Client: The target is a serine protease inhibitor from Crepidotus variabilis.

Target sequence: MAPLPDGRYIIQSVSAKKFIGRSPREDLSLNPKRVMLLPEGIRAPFFEVKSSGSGYKILAGGNPTAEFDRSLWAILLDRPPAEEWKIQAIPQSGPNRYIITKPNGFEGWVLPLDDPETQIAVRPLIIGPSEPPFYPPNQLWEIRPYN

Starting minibinder sequence: QPEYTWEEQFELMELEQAQSYVKFFLKKLSKKEAKELLKIVKRVVKKNPEKYKDYIDLDELEKILKEK

Folding the sequences together gives this model.
């Protein structure tokens, strides 16, 4: 399917059926902030998705996201550098279903547990070898316009 | 397309999630493909039983295959 236009989106884990984002109760430091599975009842925060190079910058709470120590963070101080994510539609898994990966296509966004406040991991994706390929639901993301 | 064989993918799985991933694939694959996957899982586990003993329940996986 077509690439995502630049804009504001909500992102939901297919496996947990819950939104992801930054905590509403972060400290005020400039340390990196977790991008995590949100508990039920939290209004979905938006991510900004912007084309950048051959991929996308994805901003959480106005800050670019990156992988650090196998986890997904919003970066307030330019360390580590923001990632240029690939966002790939997986129409065989349903409408508005995507995988999100590093530019190399190997490592991507994974929900390791469906407990509230679980931080999103960035790990090698597990892919079914069928034609077309299929993905475990904890690696699939429903991405919808925020409007 | 995936660049990894089933054996490579199984070895890449985080140990705490490996049983859950294999169960998911056994349920989604055809019976023929599920038999092949389980054969590979058994072979890898047999080669390194201490690594997998607390993470992989082969009897549970066999049960899923039989129910297809």
């Amino acid at each position: 399917m077509a690439p995502l236009p630049d804009g504001r989106y909500i992102i939901q884990s297919v496996s947990a059926k819950k939104f992801i984002g930054r905590s509403p109760r972060e400290d005020l430091s400039l340390n990196p902030k977790r991008v995590m599975l949100l508990p039920e009842g939290i209004r979905a925060p938006f991510f900004e998705v912007k084309s950048s190079g051959s991929g996308y910058k994805i901003l959480a709470g106005g800050n670019p996201t990156a992988e650090f120590d196998r986890s997904l963070w919003a970066i307030l101080l330019d360390r580590p550098p923001a990632e240029e994510w690939k966002i790939q539609a997986i129409p065989q898994s349903g409408p508005n279903r995507y995988i999100i990966t590093k530019p190399n296509g190997f490592e991507g966004w994974v929900l390791p547990l469906d407990d509230p406040e679980t931080q999103i991991a960035v790990r090698p994706l597990i892919i079914g070898p069928s034609e077309p390929p299929f993905y475990p639901p904890n690696q699939l993301w429903e991405i919808r316009p925020y409007n | 397309q995936p660049e990894y064989t089933w054996e490579e993918q199984f070895e890449l799985m985080e140990l705490e999630q490996a049983q859950s991933y294999v169960k998911f694939f056994l349920k989604k694959l055809s019976k023929k493909e599920a038999k092949e996957l389980l054969k590979i899982v058994k072979r890898v586990v047999k080669k390194n039983p201490e690594k997998y003993k607390d993470y992989i329940d082969l009897d549970e996986l066999e049960k899923i295959l039989k129910e297809k």

Consultant: Every structure and effect discussed here comes from a computed prediction of the complex, not from a measurement.

Client: What does the binder substitution Q17E do in the first trial?

Consultant: It gives a better predicted binder and becomes the running best. The model cannot place the starting design reliably, but E17, in the binder's second helix, forms a salt bridge with target R123 and rests against target P112. The new negative charge probably helps anchor the helix.

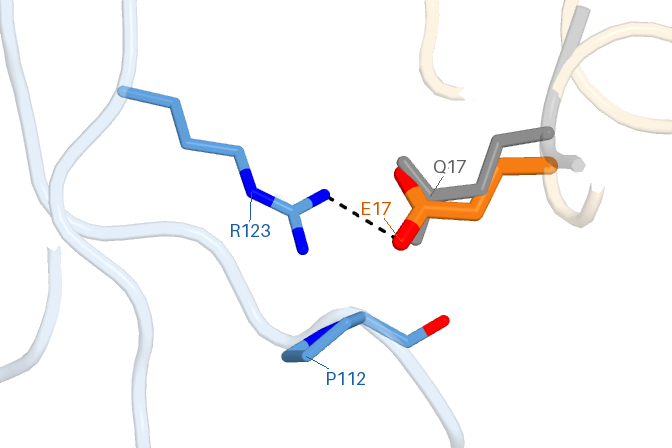
Q17E with target P112 and R123, showing the old side chain in gray, the new one in orange and target residues in blue. The close-ups each come from a single predicted structure, whose polar contacts are dashed; the description keeps to bonds found in a majority of the models.

Client: What about adding Q1N and E14P, both in binder loops?

Consultant: The modelled interaction gets stronger, so both stay. Position 1 gives up contact with target I127 and a hydrogen bond to the backbone of target G105. P14 loses the glutamate's salt bridge to target R70 but still touches target R123, which now hydrogen-bonds to binder Y21. Some packing disappears elsewhere too, so the contacts do not readily explain the gain.

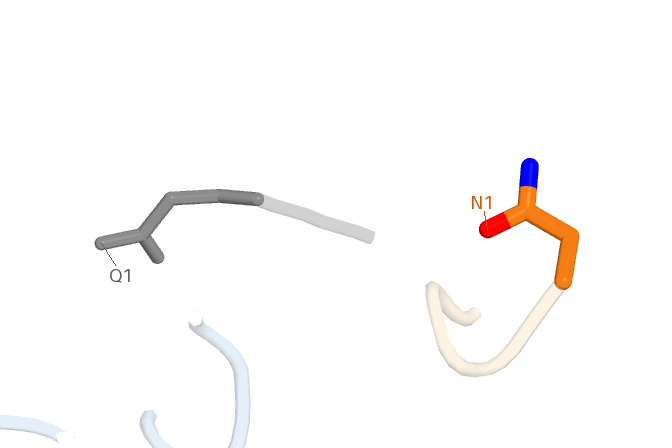
Q1N, with the old binder overlaid on the new pose and no target residue near enough to draw.

Client: And L12A, in the first helix?

Consultant: It is predicted to be neutral, and the running best keeps L12. Neither side chain makes lasting contact with the target in this pose.

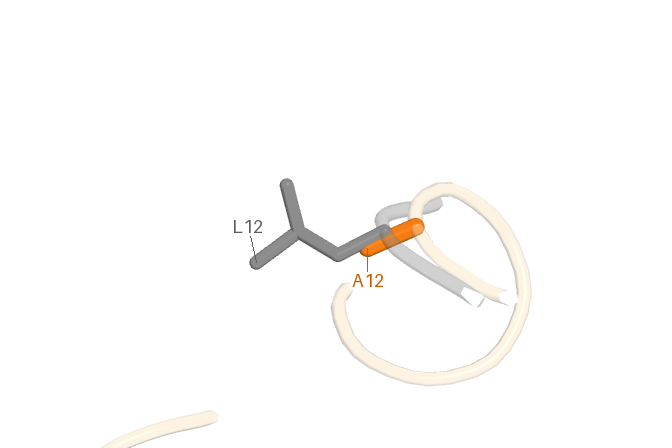
L12A, with no target residue within drawing range.

Client: How does F25L fare in the second helix?

Consultant: The design is far less likely to bind, by the model. Binder F25 lies against target I126, I127, G128 and P136, and with leucine no dependable pose emerges. This nonpolar patch seems to need the broad aromatic ring.

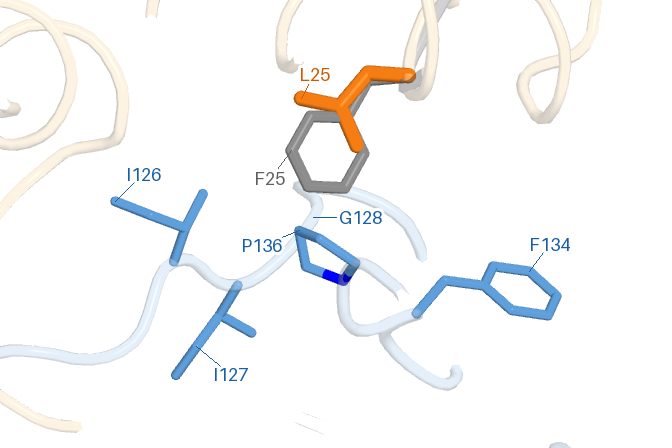
F25L overlaid on the earlier pose, with target I126, I127, G128, F134 and P136.

Client: What happens with Q9V and L29A together?

Consultant: They make a far better predicted binder, and both join the running best. The pose shifts: Q9's hydrogen bond to the backbone of target I127 gives way to V9 packing against target P129, while loop position 29 moves from P129 to target F134. Binder W6 now reaches target G128 and F134, and binder L12 meets target P124. Smaller side chains may permit a snugger hydrophobic fit, though neither substitution can be credited alone.

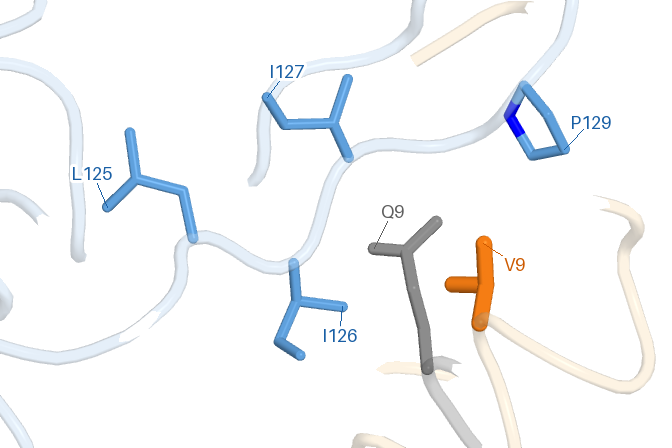
Q9V with target L125, I126, I127 and P129.

Client: What does reversing a charge with E17K do?

Consultant: The variant is predicted to bind much more weakly. In the running best, E17 touches target P112 and pairs with target R123; with lysine, the binder has no reliable placement. Repulsion between the positive charges is a likely cause.

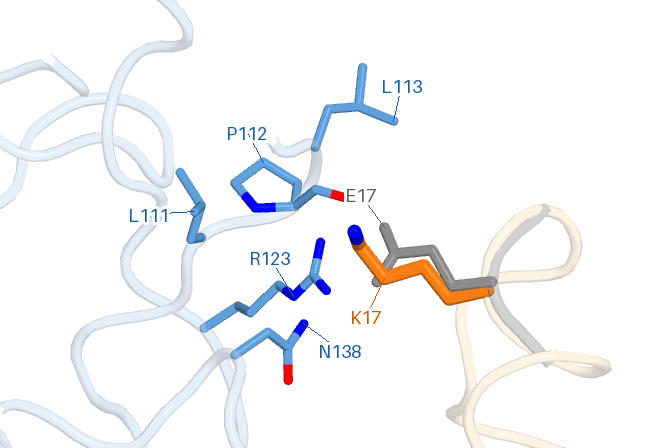
E17K overlaid on the earlier pose, with target residues including P112, R123 and N138.

Client: And N1Q with W6Y?

Consultant: That pair is predicted to be strongly deleterious, leaving the pose uncertain. Binder N1 only grazes the target, whereas W6, in the first helix, covers target G128, P129 and F134. Losing the larger ring is the likelier cause, but this trial does not isolate it.

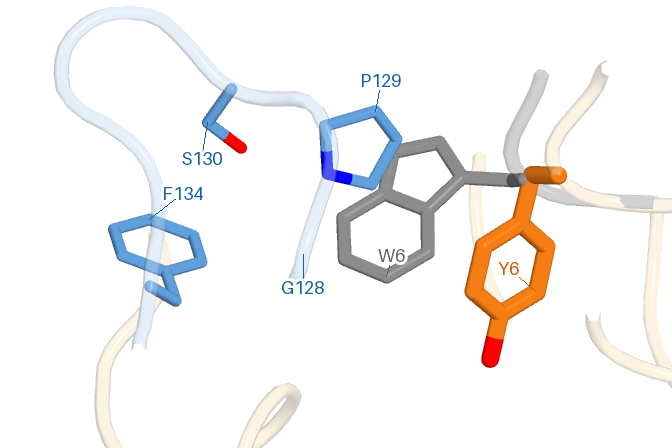
W6Y overlaid on the earlier pose, with target G128, P129, S130 and F134.

Client: How about V9A with M13Y?

Consultant: The modelled interaction gets much weaker. Binder V9 sits against target P129 and the binder's loop residue M13 against target I126, but the variant finds no settled position. Alanine may leave a gap, or tyrosine may crowd the surface.

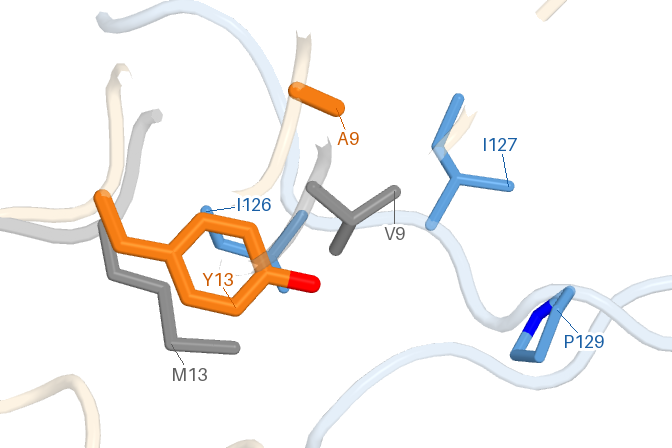
M13Y and V9A with target I126, I127 and P129.

Client: What comes of L12I plus K28L?

Consultant: A far poorer predicted binder, with no trustworthy pose. Binder L12 contacts target P124 and I126, and K28, in the second helix, lies against target F134. Either branched replacement could spoil that fit.

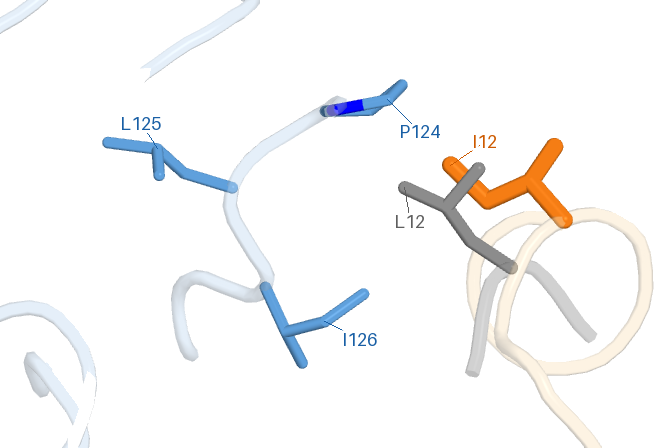
L12I overlaid on the earlier pose, with target P124, L125 and I126.

Client: And K28H by itself?

Consultant: By the model, binding becomes much less likely, and the binder's position is unresolved. Lysine's long, positively charged chain may suit the aromatic ring of target F134 in a way that the shorter, mostly neutral histidine cannot.

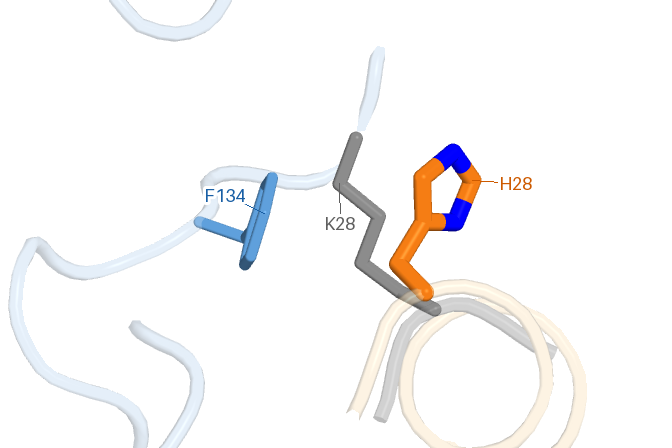
K28H with target F134.

Client: What if W6Y is combined with L12A?

Consultant: This design is predicted to bind far more weakly and has no convincing pose. It shrinks both W6, against target G128, P129 and F134, and L12, against target P124 and I126. Both trials containing W6Y fare badly, which implicates it without proving the case.

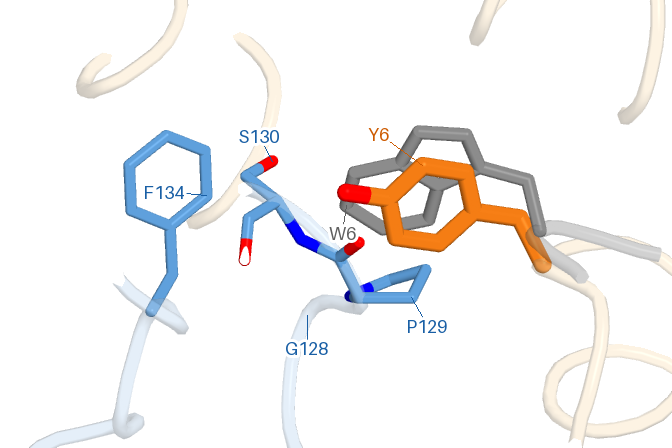
W6Y on the earlier pose, beside target G128, P129, S130 and F134.

Client: What do V9T and M13Q do?

Consultant: Together they are predicted to be deleterious. Position 9 moves from target P129 to I126, while Q13 retains methionine's contact with I126 and adds a hydrogen bond to the backbone of target P124. Binder W6 leaves target G128 and F134 for I126 and I127. The new contacts apparently fail to repay the lost packing.

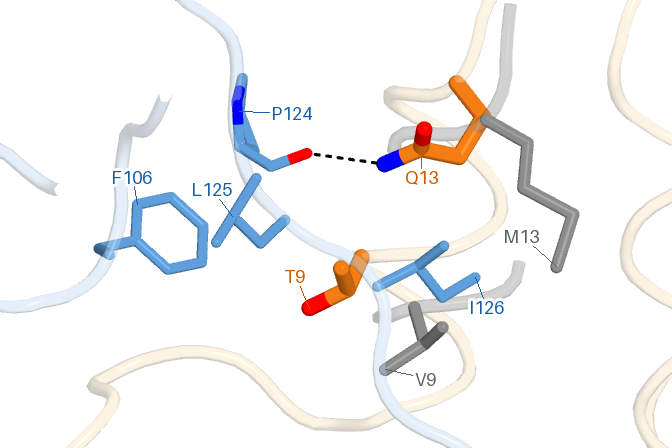
V9T and M13Q with target F106, P124, L125 and I126, the old binder overlaid on the new pose.

Client: And L15P?

Consultant: It yields a much poorer predicted binder that the model cannot seat with confidence. Binder L15 has no consistent target contact, so lost contacts do not explain this. Proline may distort the second helix, which carries much of the interface.

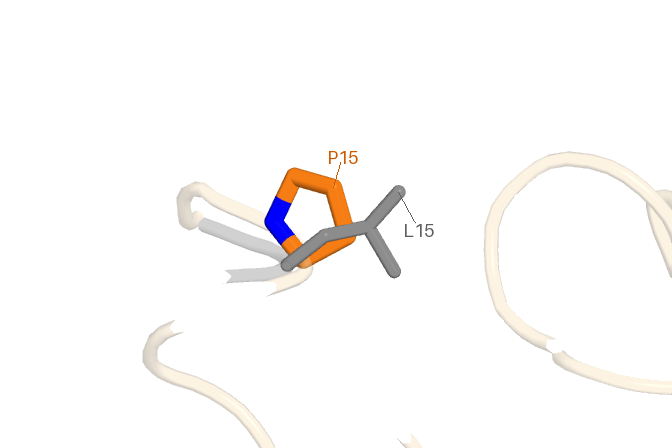
L15P, with no target residue close enough to show.

Client: How do Y4K and D54K, both in loops, turn out?

Consultant: The design is predicted to bind more tightly and becomes the running best. Y4 brushes target P129, K4 brushes P129 and target F106, and position 54 has no steady contact either way. The contacts offer little explanation, though the added positive charge might matter.

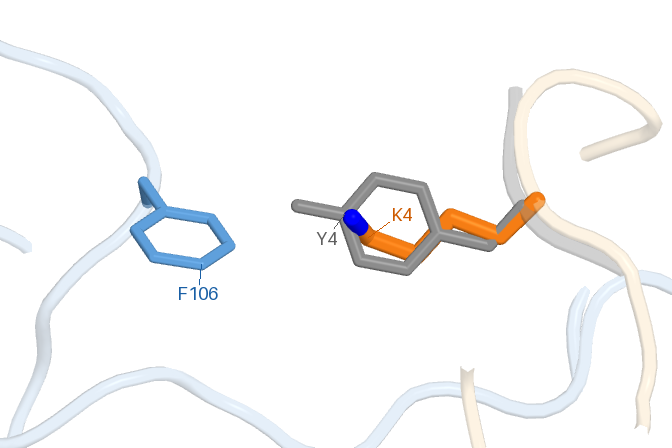
Y4K with target F106.

Client: What about L12A with S20D?

Consultant: The modelled interaction weakens, so neither is kept. Where L12 packs against target P124 and I126, alanine only skims I126. Position 20 makes no lasting contact before or after, but aspartate could destabilize the second helix, so either substitution may be responsible.

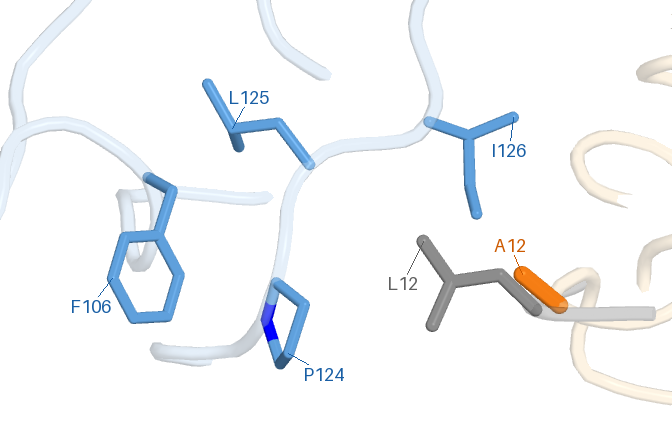
L12A with target F106, P124, L125 and I126.

Client: And E3Y, in the binder's opening loop?

Consultant: It is less likely to bind, by the model. E3 has no stable contact, and tyrosine only lightly touches target P124, L125, I127 and P129. Binder P2 and V9 gain some packing, but W6 and A29 lose target F134, which may be the greater cost.

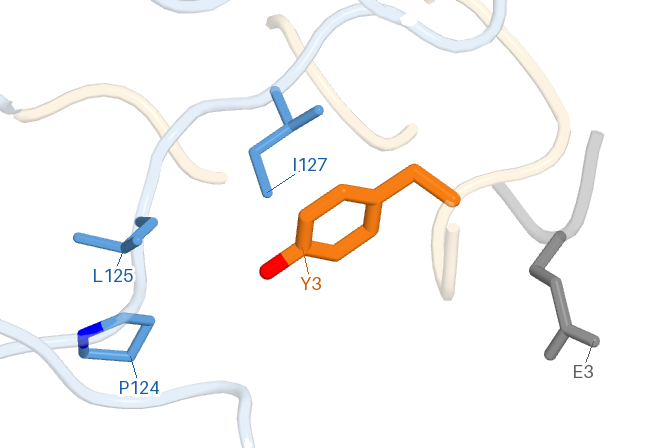
E3Y with target P124, L125 and I127, the old binder overlaid on the new pose.

Client: What happens when E3Y comes with L12A?

Consultant: The pair is predicted to be neutral, and the running best stands. A12 again gives up most of leucine's packing, but Y3 now settles against target F106, I127 and P129 and hydrogen-bonds to the backbone of target L125. Binder N1 gains hydrogen bonds to the target backbone, while W6 and A29 lose target F134 and binder E33 loses target S130. Trimming L12 seems to make room for the tyrosine, offsetting its cost.

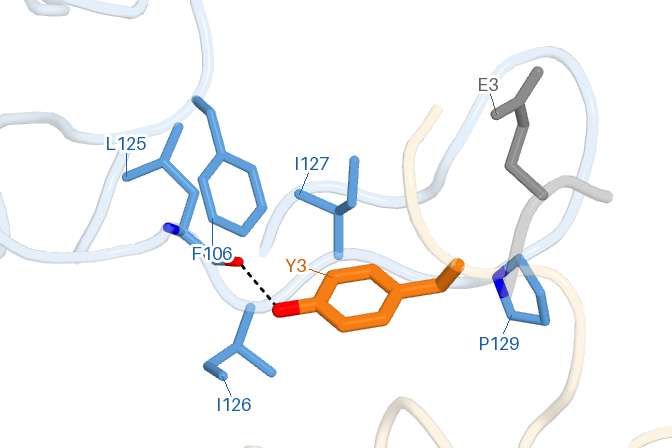
E3Y with target F106, L125, I126, I127 and P129, the old binder overlaid on the new pose.

Client: Which design is best overall?

Consultant: The one carrying Q1N, Y4K, Q9V, E14P, Q17E, L29A and D54K. It is a far better predicted binder than the start, with a confidently modelled interface.

Final sequence: NPEKTWEEVFELMPLEEAQSYVKFFLKKASKKEAKELLKIVKRVVKKNPEKYKKYIDLDELEKILKEK

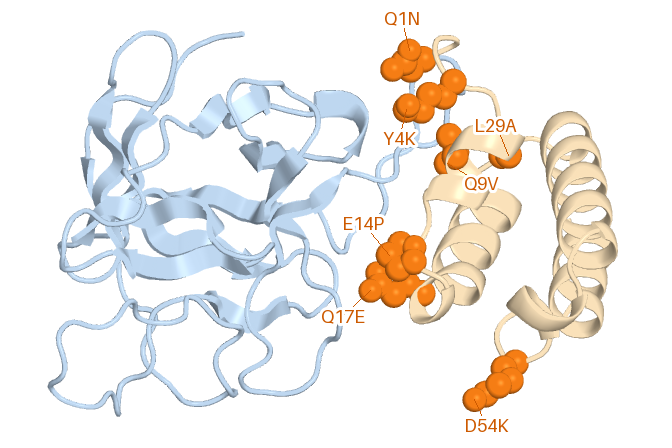
The whole final complex, with the target pale blue, the binder pale orange and side chains that differ from the start as orange spheres.

Client: So what does this target want from a binder?

Consultant: The predictions favor an acidic side chain at binder position 17, facing target R123, and close hydrophobic cover of the target loop from I126 to P137. Single substitutions give the clearest support to E17, aromatic F25 and the long chain of K28 against target F134. Paired substitutions suggest a large ring at position 6, compact nonpolar residues at 9 and 29, and flexible methionine at 13, while the value of L12 depends on its surroundings.

Other modelled contacts go untested: binder Y21 hydrogen-bonds to target R123 and N138, binder F24 covers target F134 through P137, and binder E33 hydrogen-bonds to target S130.

The predictions argue against a positive charge at binder position 17, smaller side chains at 25 and probably 6, histidine at 28, proline at 15, and substitutions that pull the binder off target F134 without compensating contacts.